The target is a polymerase nucleotidyl transferase domain-containing protein, or possibly one domain of it. The site is a lysine-rich, mostly helical surface with adjoining loops, and the binder is an antibody Fv.

Target sequence: MTSDIGQIKTKVYPVFKKYRVSKSAVFGSIARGEAKKNSDIDILVQLPADSSLLDLIALKIELEKKLGKNVDLLTYKSISPLLKATVLKDQIPLL

Starting design: VH: QVQLVQSGAEVKKPGASVKVSCKASGYTFTDYVMNWVRQATGQGLEWMGWMFPERGNTGYAQKFQGRVTMTRNTSISTAYMELSSLRSEDTAVYYCAREPDDDSDEPKLGLDVWGQGTTVTVSS VL: QSVLTQPPSVSAAPGQKVTISCSGSSSNIGDYGAYWYQQLPGTAPKLLIYSNNKRPSGIPDRFSGSKSGTSATLGITGLQTGDEADYYCGTPDGSPGLADVFGGGTKLTVL

Numbering is sequential along each chain. At the start, the heavy chain reaches target Lys17, Lys18 and Lys66, while the light chain gathers around target Lys9 and Tyr13. All structures and effects described here are computational predictions, assessed at the binding interface rather than measured.

## Variant 1: CDR-H3

What does heavy-chain Asp102Tyr do to the starting design?

Prediction: It is expected to impair binding severely. Asp102 hydrogen-bonds through its backbone to target Lys66, but the variant cannot be placed reliably on the target, so contacts cannot explain the loss. The starting design remains the baseline, the best design so far.

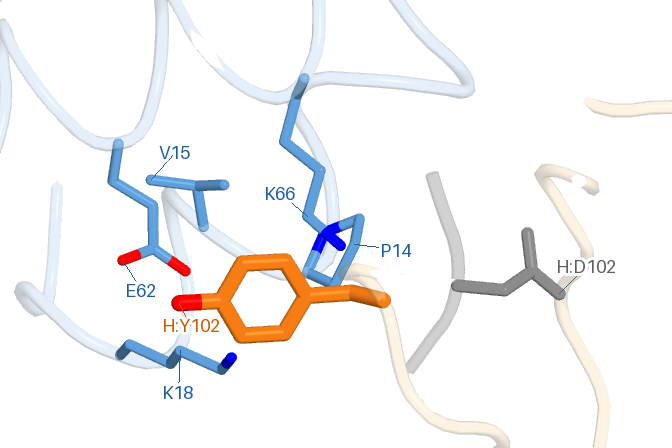
Heavy-chain Asp102Tyr is overlaid on the earlier pose, with the old side chain gray, the new one orange, and target Pro14, Val15, Lys18, Glu62 and Lys66 blue. Each close-up shows one of several predicted models, with close polar atoms joined by dashes; the description keeps to bonds found in a majority of the models.

## Variant 2: CDR-H1

How does heavy-chain Val33Phe fare?

Prediction: It is predicted to improve binding and joins the baseline. Valine only grazes target Lys17 and Lys18, whereas phenylalanine rests against both and against Pro14. The ring probably fills space beside the proline and the lysines' hydrocarbon stems, outweighing the loss of some contact between target Lys17 and heavy-chain Asn57 and Glu99.

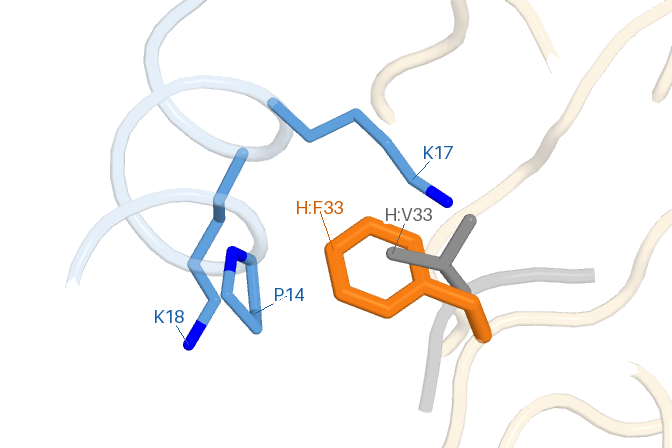
Heavy-chain Val33Phe is shown with target Pro14, Lys17 and Lys18.

## Variant 3: CDR-L1

What happens when light-chain Asp31Trp trades an acid for an aromatic?

Prediction: The mutation is predicted to impair binding greatly and is dropped. Aspartate forms a salt bridge with target Lys9. Tryptophan still touches that lysine and adds target Pro93 and Leu94, but this packing apparently cannot replace the charge pair. Contacts with target Tyr13 and Phe16 also thin out elsewhere.

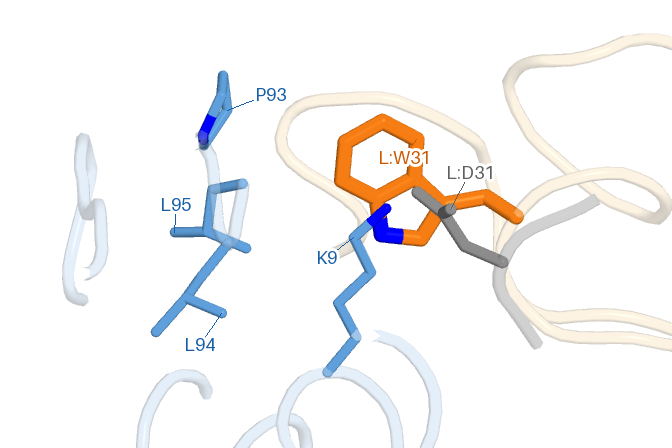
Light-chain Asp31Trp appears with target Lys9, Pro93, Leu94 and Leu95.

## Variant 4: CDR-H1 and CDR-L1

What is the effect of heavy-chain Phe33Gln/light-chain Tyr32Trp?

Prediction: The pair is predicted to impair binding sharply, so the baseline stands. Heavy-chain Phe33 covers target Pro14, Lys17 and Lys18, and light-chain Tyr32 lies against target Lys9 and Tyr13. Replacing both leaves no dependable model of the complex, and neither mutation can be blamed alone.

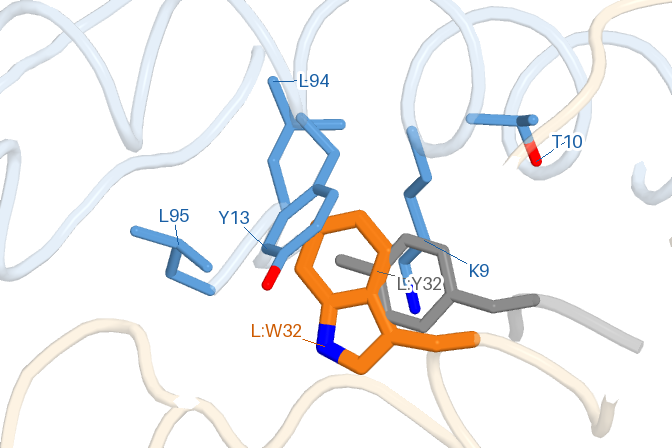
Light-chain Tyr32Trp is drawn with target Lys9, Thr10, Tyr13, Leu94 and Leu95.

## Variant 5: CDR-L3

How does light-chain Leu98Phe compare with the baseline?

Prediction: Phenylalanine is predicted to improve binding and is carried forward. It keeps leucine's packing against target Tyr13, Phe16, Lys17 and Leu95 and extends to Arg20 and Val21, although a backbone hydrogen bond to Tyr13 disappears. The broader ring likely covers this largely nonpolar patch more fully. Meanwhile, the salt bridge to target Lys66 passes from heavy-chain Asp101 to Asp102.

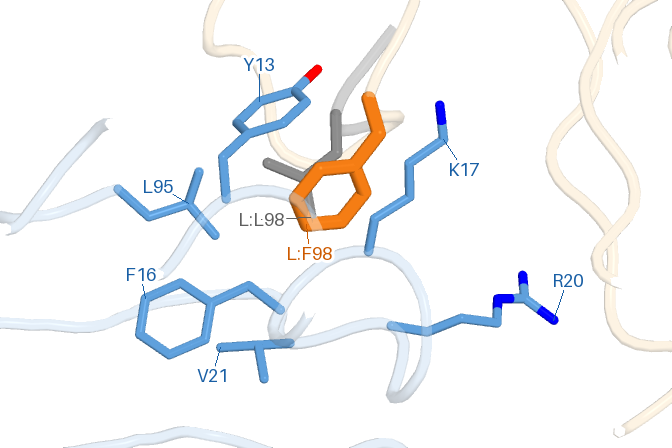
Light-chain Leu98Phe is shown with target Tyr13, Phe16, Lys17, Arg20, Val21 and Leu95.

## Variant 6: CDR-L3

What follows from light-chain Gly94Asp/Phe98Leu?

Prediction: Together they are predicted to impair binding greatly, and neither is kept. Gly94 hardly reaches target Leu95, while Asp94 gains a salt bridge to target Lys9. Leu98 gives up target Arg20 and Val21. Undoing the previous gain probably contributes to the loss, but the aspartate's own effect is unresolved.

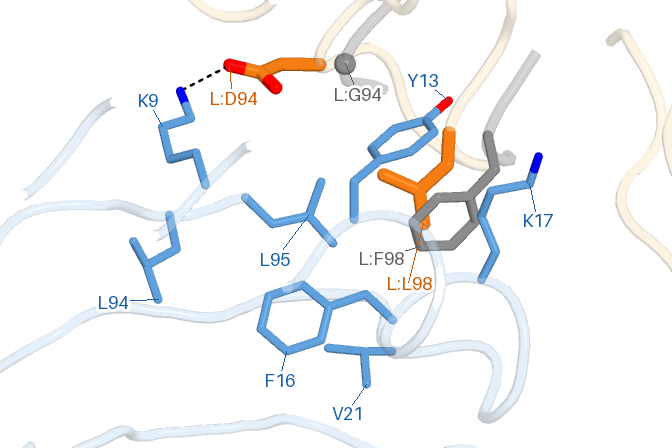
Light-chain Gly94Asp/Phe98Leu appears with target Lys9, Tyr13, Phe16, Lys17, Val21, Leu94 and Leu95.

## Variant 7: CDR-H2

What does adding a hydroxyl through heavy-chain Phe52Tyr do?

Prediction: Modelled binding stays about the same, and the baseline keeps Phe52. Both rings lie against target Lys18, and tyrosine also hydrogen-bonds to it. That bond may merely replace one the lysine would make with water.

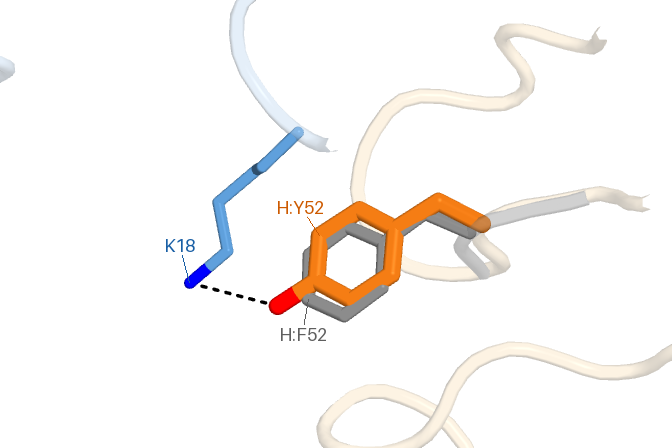
Heavy-chain Phe52Tyr is drawn with target Lys18.

## Variant 8: CDR-H2

What about removing the ring with heavy-chain Phe52Thr?

Prediction: This too leaves predicted binding essentially unchanged, and it is not adopted. Threonine loses the packing against target Lys18 and finds no lasting partner. Elsewhere, contacts with target Arg20 rearrange, and the light chain gains contact with target Lys9 and Thr10 while losing Val21. The ring appears dispensable here.

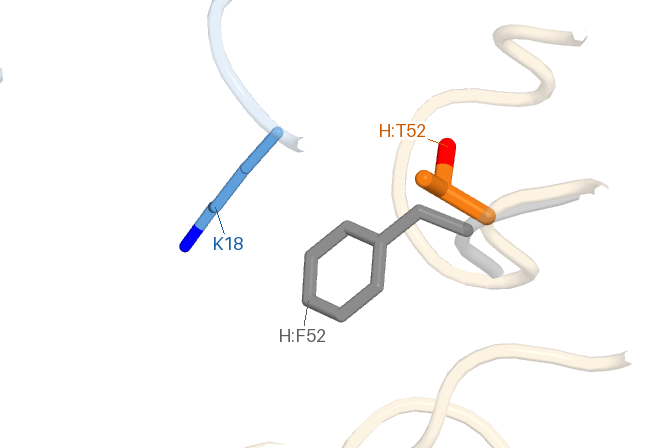
Heavy-chain Phe52Thr is shown with target Lys18.

## Variant 9: CDR-H3

How does the design respond to heavy-chain Asp105Ser?

Prediction: Little change in binding is expected, so Asp105 stays. Although it pairs with target Lys11 in the starting design, it has no persistent contact in the current baseline, and serine only brushes that lysine. There is probably little here to lose.

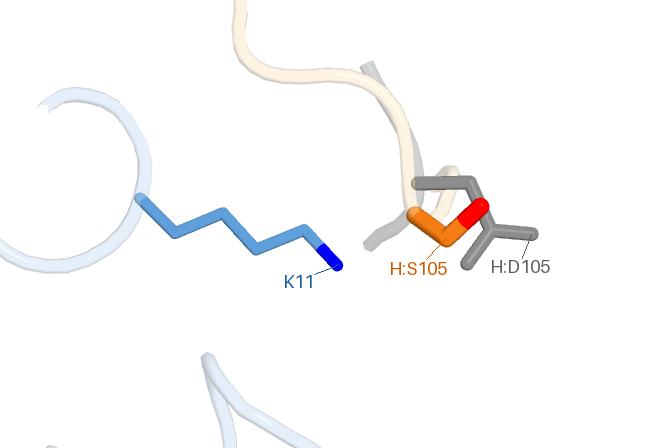
Heavy-chain Asp105Ser appears with target Lys11.

## Variant 10: CDR-H2 and CDR-L3

What results from heavy-chain Asn57Asp/light-chain Phe98Trp?

Prediction: The combination is predicted to impair binding and is set aside. Heavy-chain Asn57 hydrogen-bonds to the backbone of target Lys18, whereas aspartate, which lacks the amide donor, only skims target Lys18 and Arg20. Light-chain Trp98 gains a hydrogen bond to the backbone of target Val21 but loses phenylalanine's packing on that residue and Arg20. Either mutation could be responsible.

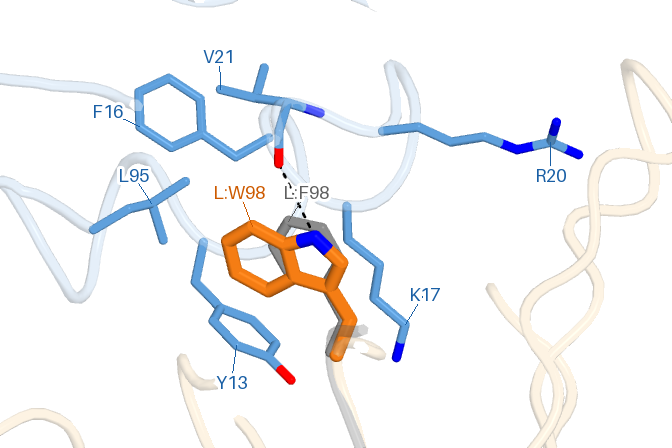
Light-chain Phe98Trp is drawn with target Tyr13, Phe16, Lys17, Arg20, Val21 and Leu95.

## Variant 11: CDR-H2

What does the longer side chain of heavy-chain Thr58Gln do?

Prediction: Binding is predicted to hold roughly steady, and the baseline is retained. Threonine and glutamine both make only glancing contact with target Arg20, which suggests a position on the rim of the interface.

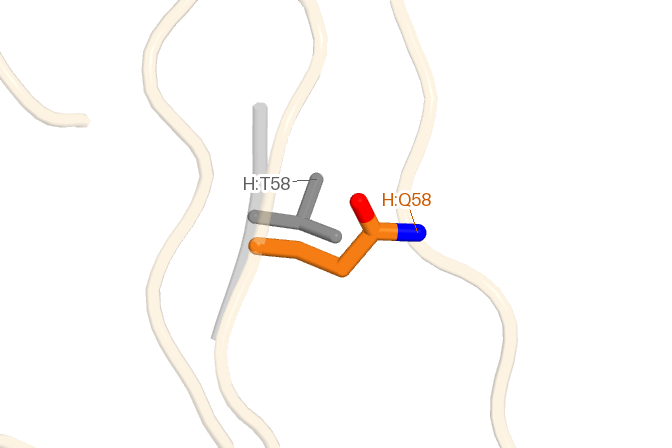
Heavy-chain Thr58Gln is shown with no target residue near enough to draw.

## Variant 12: CDR-H2 and CDR-H3

How does heavy-chain Phe52Tyr/Asp102Tyr fare on this baseline?

Prediction: The pair is predicted to be about neutral for binding and is not kept. Tyr52 rests on target Lys18 as phenylalanine does. Tyr102 gives up aspartate's salt bridge to target Lys66 and settles against target Pro14, Val15, Lys18 and Glu62, hydrogen-bonding to Glu62 and, through its backbone, to Lys66.

These gains may be offset by the missing bridge and by other losses, as heavy-chain Phe33 leaves target Pro14 and light-chain Phe98 leaves target Val21. The contrast with variant 1 suggests that Tyr102 depends on its surroundings.

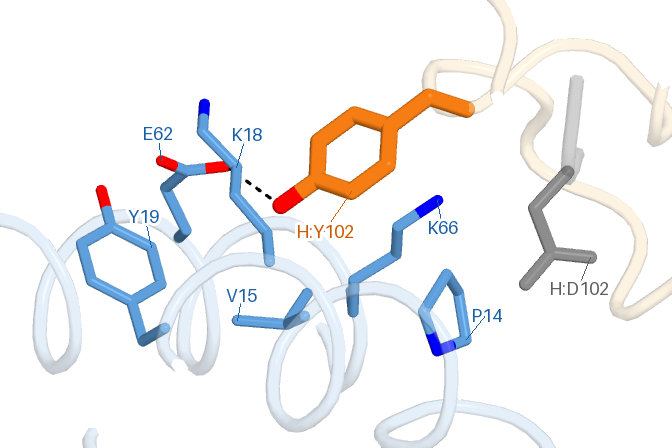
Heavy-chain Asp102Tyr appears with target Pro14, Val15, Lys18, Tyr19, Glu62 and Lys66, with the old binder overlaid on the new pose.

## Variant 13: CDR-L1

What happens when light-chain Tyr32Asp introduces an acid?

Prediction: It is predicted to impair binding severely, and Tyr32 stays. The baseline's tyrosine leans on target Tyr13, while the aspartate variant yields no trustworthy pose. Lost aromatic packing is a plausible cause, though there are no new contacts to check it against.

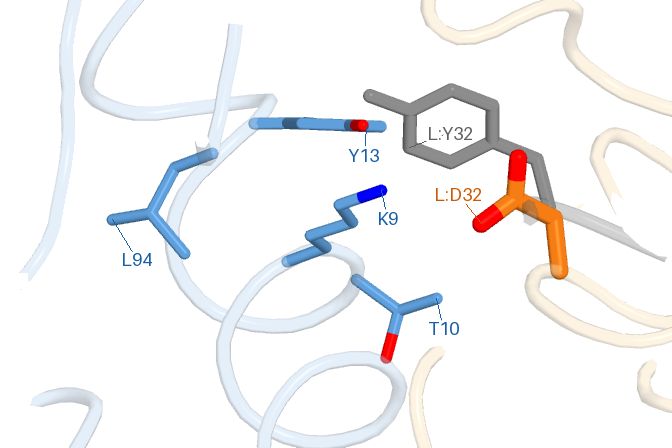
Light-chain Tyr32Asp is drawn with target Lys9, Thr10, Tyr13 and Leu94.

## Variant 14: CDR-H1

What is the effect of heavy-chain Phe33Thr?

Prediction: Threonine is predicted to impair binding and is discarded. Where phenylalanine spans target Pro14, Lys17 and Lys18, threonine scarcely reaches Lys18. Like the similarly shaped valine of the starting design, it seems too short to cover this part of the helix.

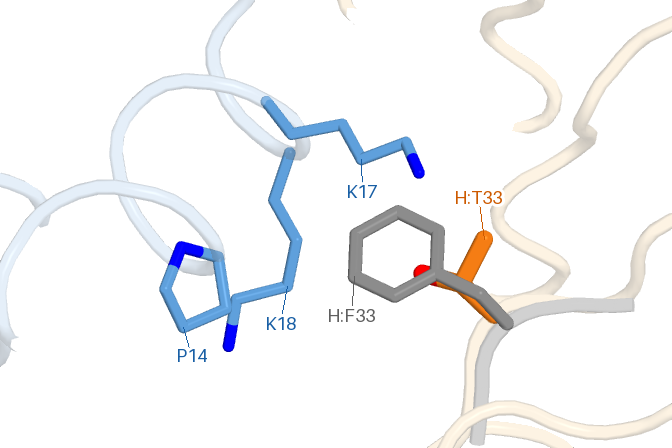
Heavy-chain Phe33Thr is shown with target Pro14, Lys17 and Lys18.

## Variant 15: CDR-H2 and CDR-H3

How does heavy-chain Arg55Asn/Asp102Tyr compare with the baseline?

Prediction: The pair is predicted to improve binding, and both mutations enter the baseline. Arg55 lies against target Lys18 and Tyr19 and forms a salt bridge with target Asp55, whereas asparagine only grazes Lys18. Tyr102 again exchanges the salt bridge to target Lys66 for the packing and hydrogen bonds of variant 12. This time heavy-chain Phe33 and light-chain Phe98 keep their contacts, and heavy-chain Glu54 gains a salt bridge to target Lys18.

Removing a bulky positive side chain beside that lysine may help the tyrosine and glutamate settle around it. Arg55Asn is not tested alone, however, so the credit belongs to the pair.

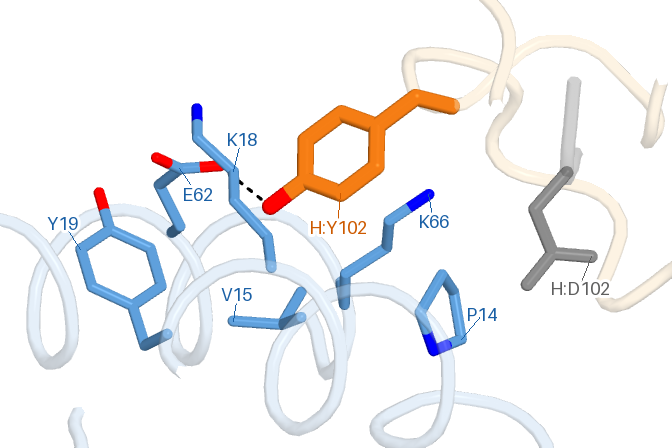
Heavy-chain Asp102Tyr is drawn with target Pro14, Val15, Lys18, Tyr19, Glu62 and Lys66, with the old binder overlaid on the new pose.

## Variant 16: CDR-H2

What does relocating a negative charge through heavy-chain Glu54Gln/Thr58Asp do?

Prediction: Computed binding hardly moves, and neither mutation is adopted. Gln54 replaces the salt bridge to target Lys18 with a hydrogen bond, which may be an adequate substitute. Asp58, like threonine before it, only brushes target Arg20.

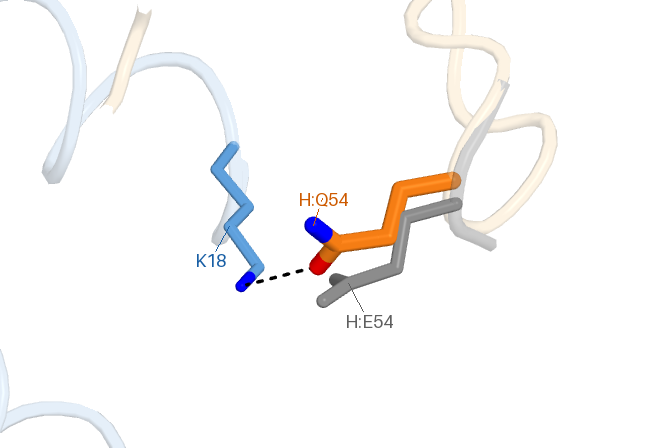
Heavy-chain Glu54Gln appears with target Lys18.

## Variant 17: CDR-H1

What does heavy-chain Phe33Gln do on its own?

Prediction: It is predicted to impair binding, so Phe33 remains. Glutamine holds on to target Lys17 but loses the ring's packing against Pro14 and Lys18. A flexible polar side chain seems a poor replacement for a broad nonpolar face.

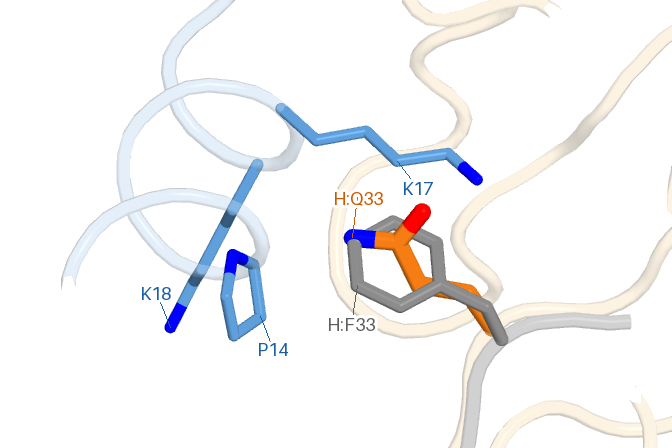
Heavy-chain Phe33Gln is shown with target Pro14, Lys17 and Lys18.

## Variant 18: CDR-H3

How does the design respond to heavy-chain Leu109Tyr?

Prediction: Binding is predicted to be much the same, and Leu109 stays. Both side chains sit against target Thr10 and Tyr13, and tyrosine adds a hydrogen bond to the Thr10 backbone. Heavy-chain Phe33 loses contact with target Pro14, which may cancel any benefit.

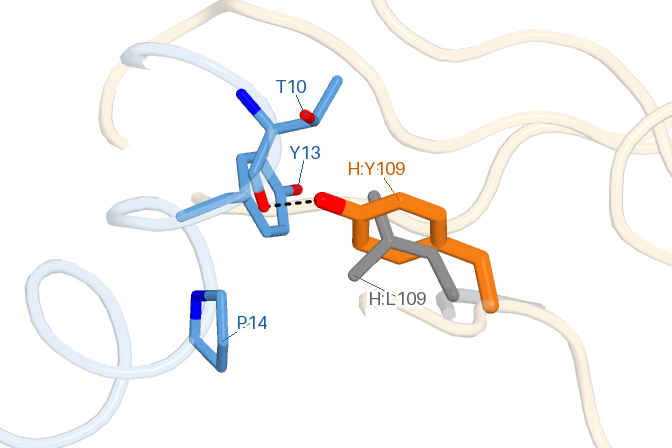
Heavy-chain Leu109Tyr is drawn with target Thr10, Tyr13 and Pro14.

## What the target wants

The best design overall is variant 15, carrying heavy-chain Val33Phe/Arg55Asn/Asp102Tyr and light-chain Leu98Phe. It is predicted to bind far better than the starting design, and its interface is modelled with confidence.

Final design: VH: QVQLVQSGAEVKKPGASVKVSCKASGYTFTDYFMNWVRQATGQGLEWMGWMFPENGNTGYAQKFQGRVTMTRNTSISTAYMELSSLRSEDTAVYYCAREPDYDSDEPKLGLDVWGQGTTVTVSS VL: QSVLTQPPSVSAAPGQKVTISCSGSSSNIGDYGAYWYQQLPGTAPKLLIYSNNKRPSGIPDRFSGSKSGTSATLGITGLQTGDEADYYCGTPDGSPGFADVFGGGTKLTVL

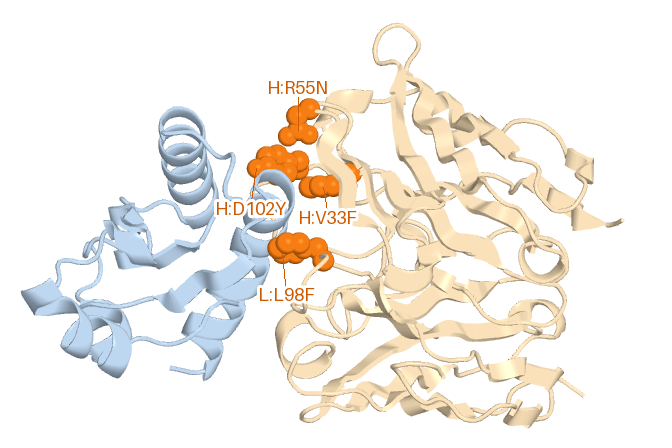
The whole final complex shows the target in pale blue and the binder in pale orange, with side chains that differ from the start as orange spheres.

The predictions favor aromatic side chains along the target helix from Tyr13 to Lys18. Phenylalanine suits heavy-chain 33, over target Pro14 and the lysine stems, and light-chain 98, on the patch around target Phe16, Val21 and Leu95. Tyrosine at heavy-chain 102 reaches target Val15 and Glu62, but comes out ahead only when paired with heavy-chain Asn55. The predictions also favor keeping light-chain Tyr32 against target Tyr13 and the acidic light-chain Asp31 beside target Lys9. Heavy-chain Trp50 and Glu99 supply packing and a salt bridge at target Lys17, though their importance is untested.

The changes to avoid are small or polar residues at heavy-chain 33, tryptophan at light-chain 31 and aspartate at light-chain 32. Tryptophan at light-chain 32 or 98 and aspartate at light-chain 94 or heavy-chain 57 are suspect, but appear only in paired mutations. Heavy-chain 52, 54, 58, 105 and 109 tolerate the substitutions tried without clear gain. Despite this site's many lysines, an added acid or hydrogen bond is no guarantee of better predicted binding, and the predictions favor well-fitted rings that preserve their neighbors' packing.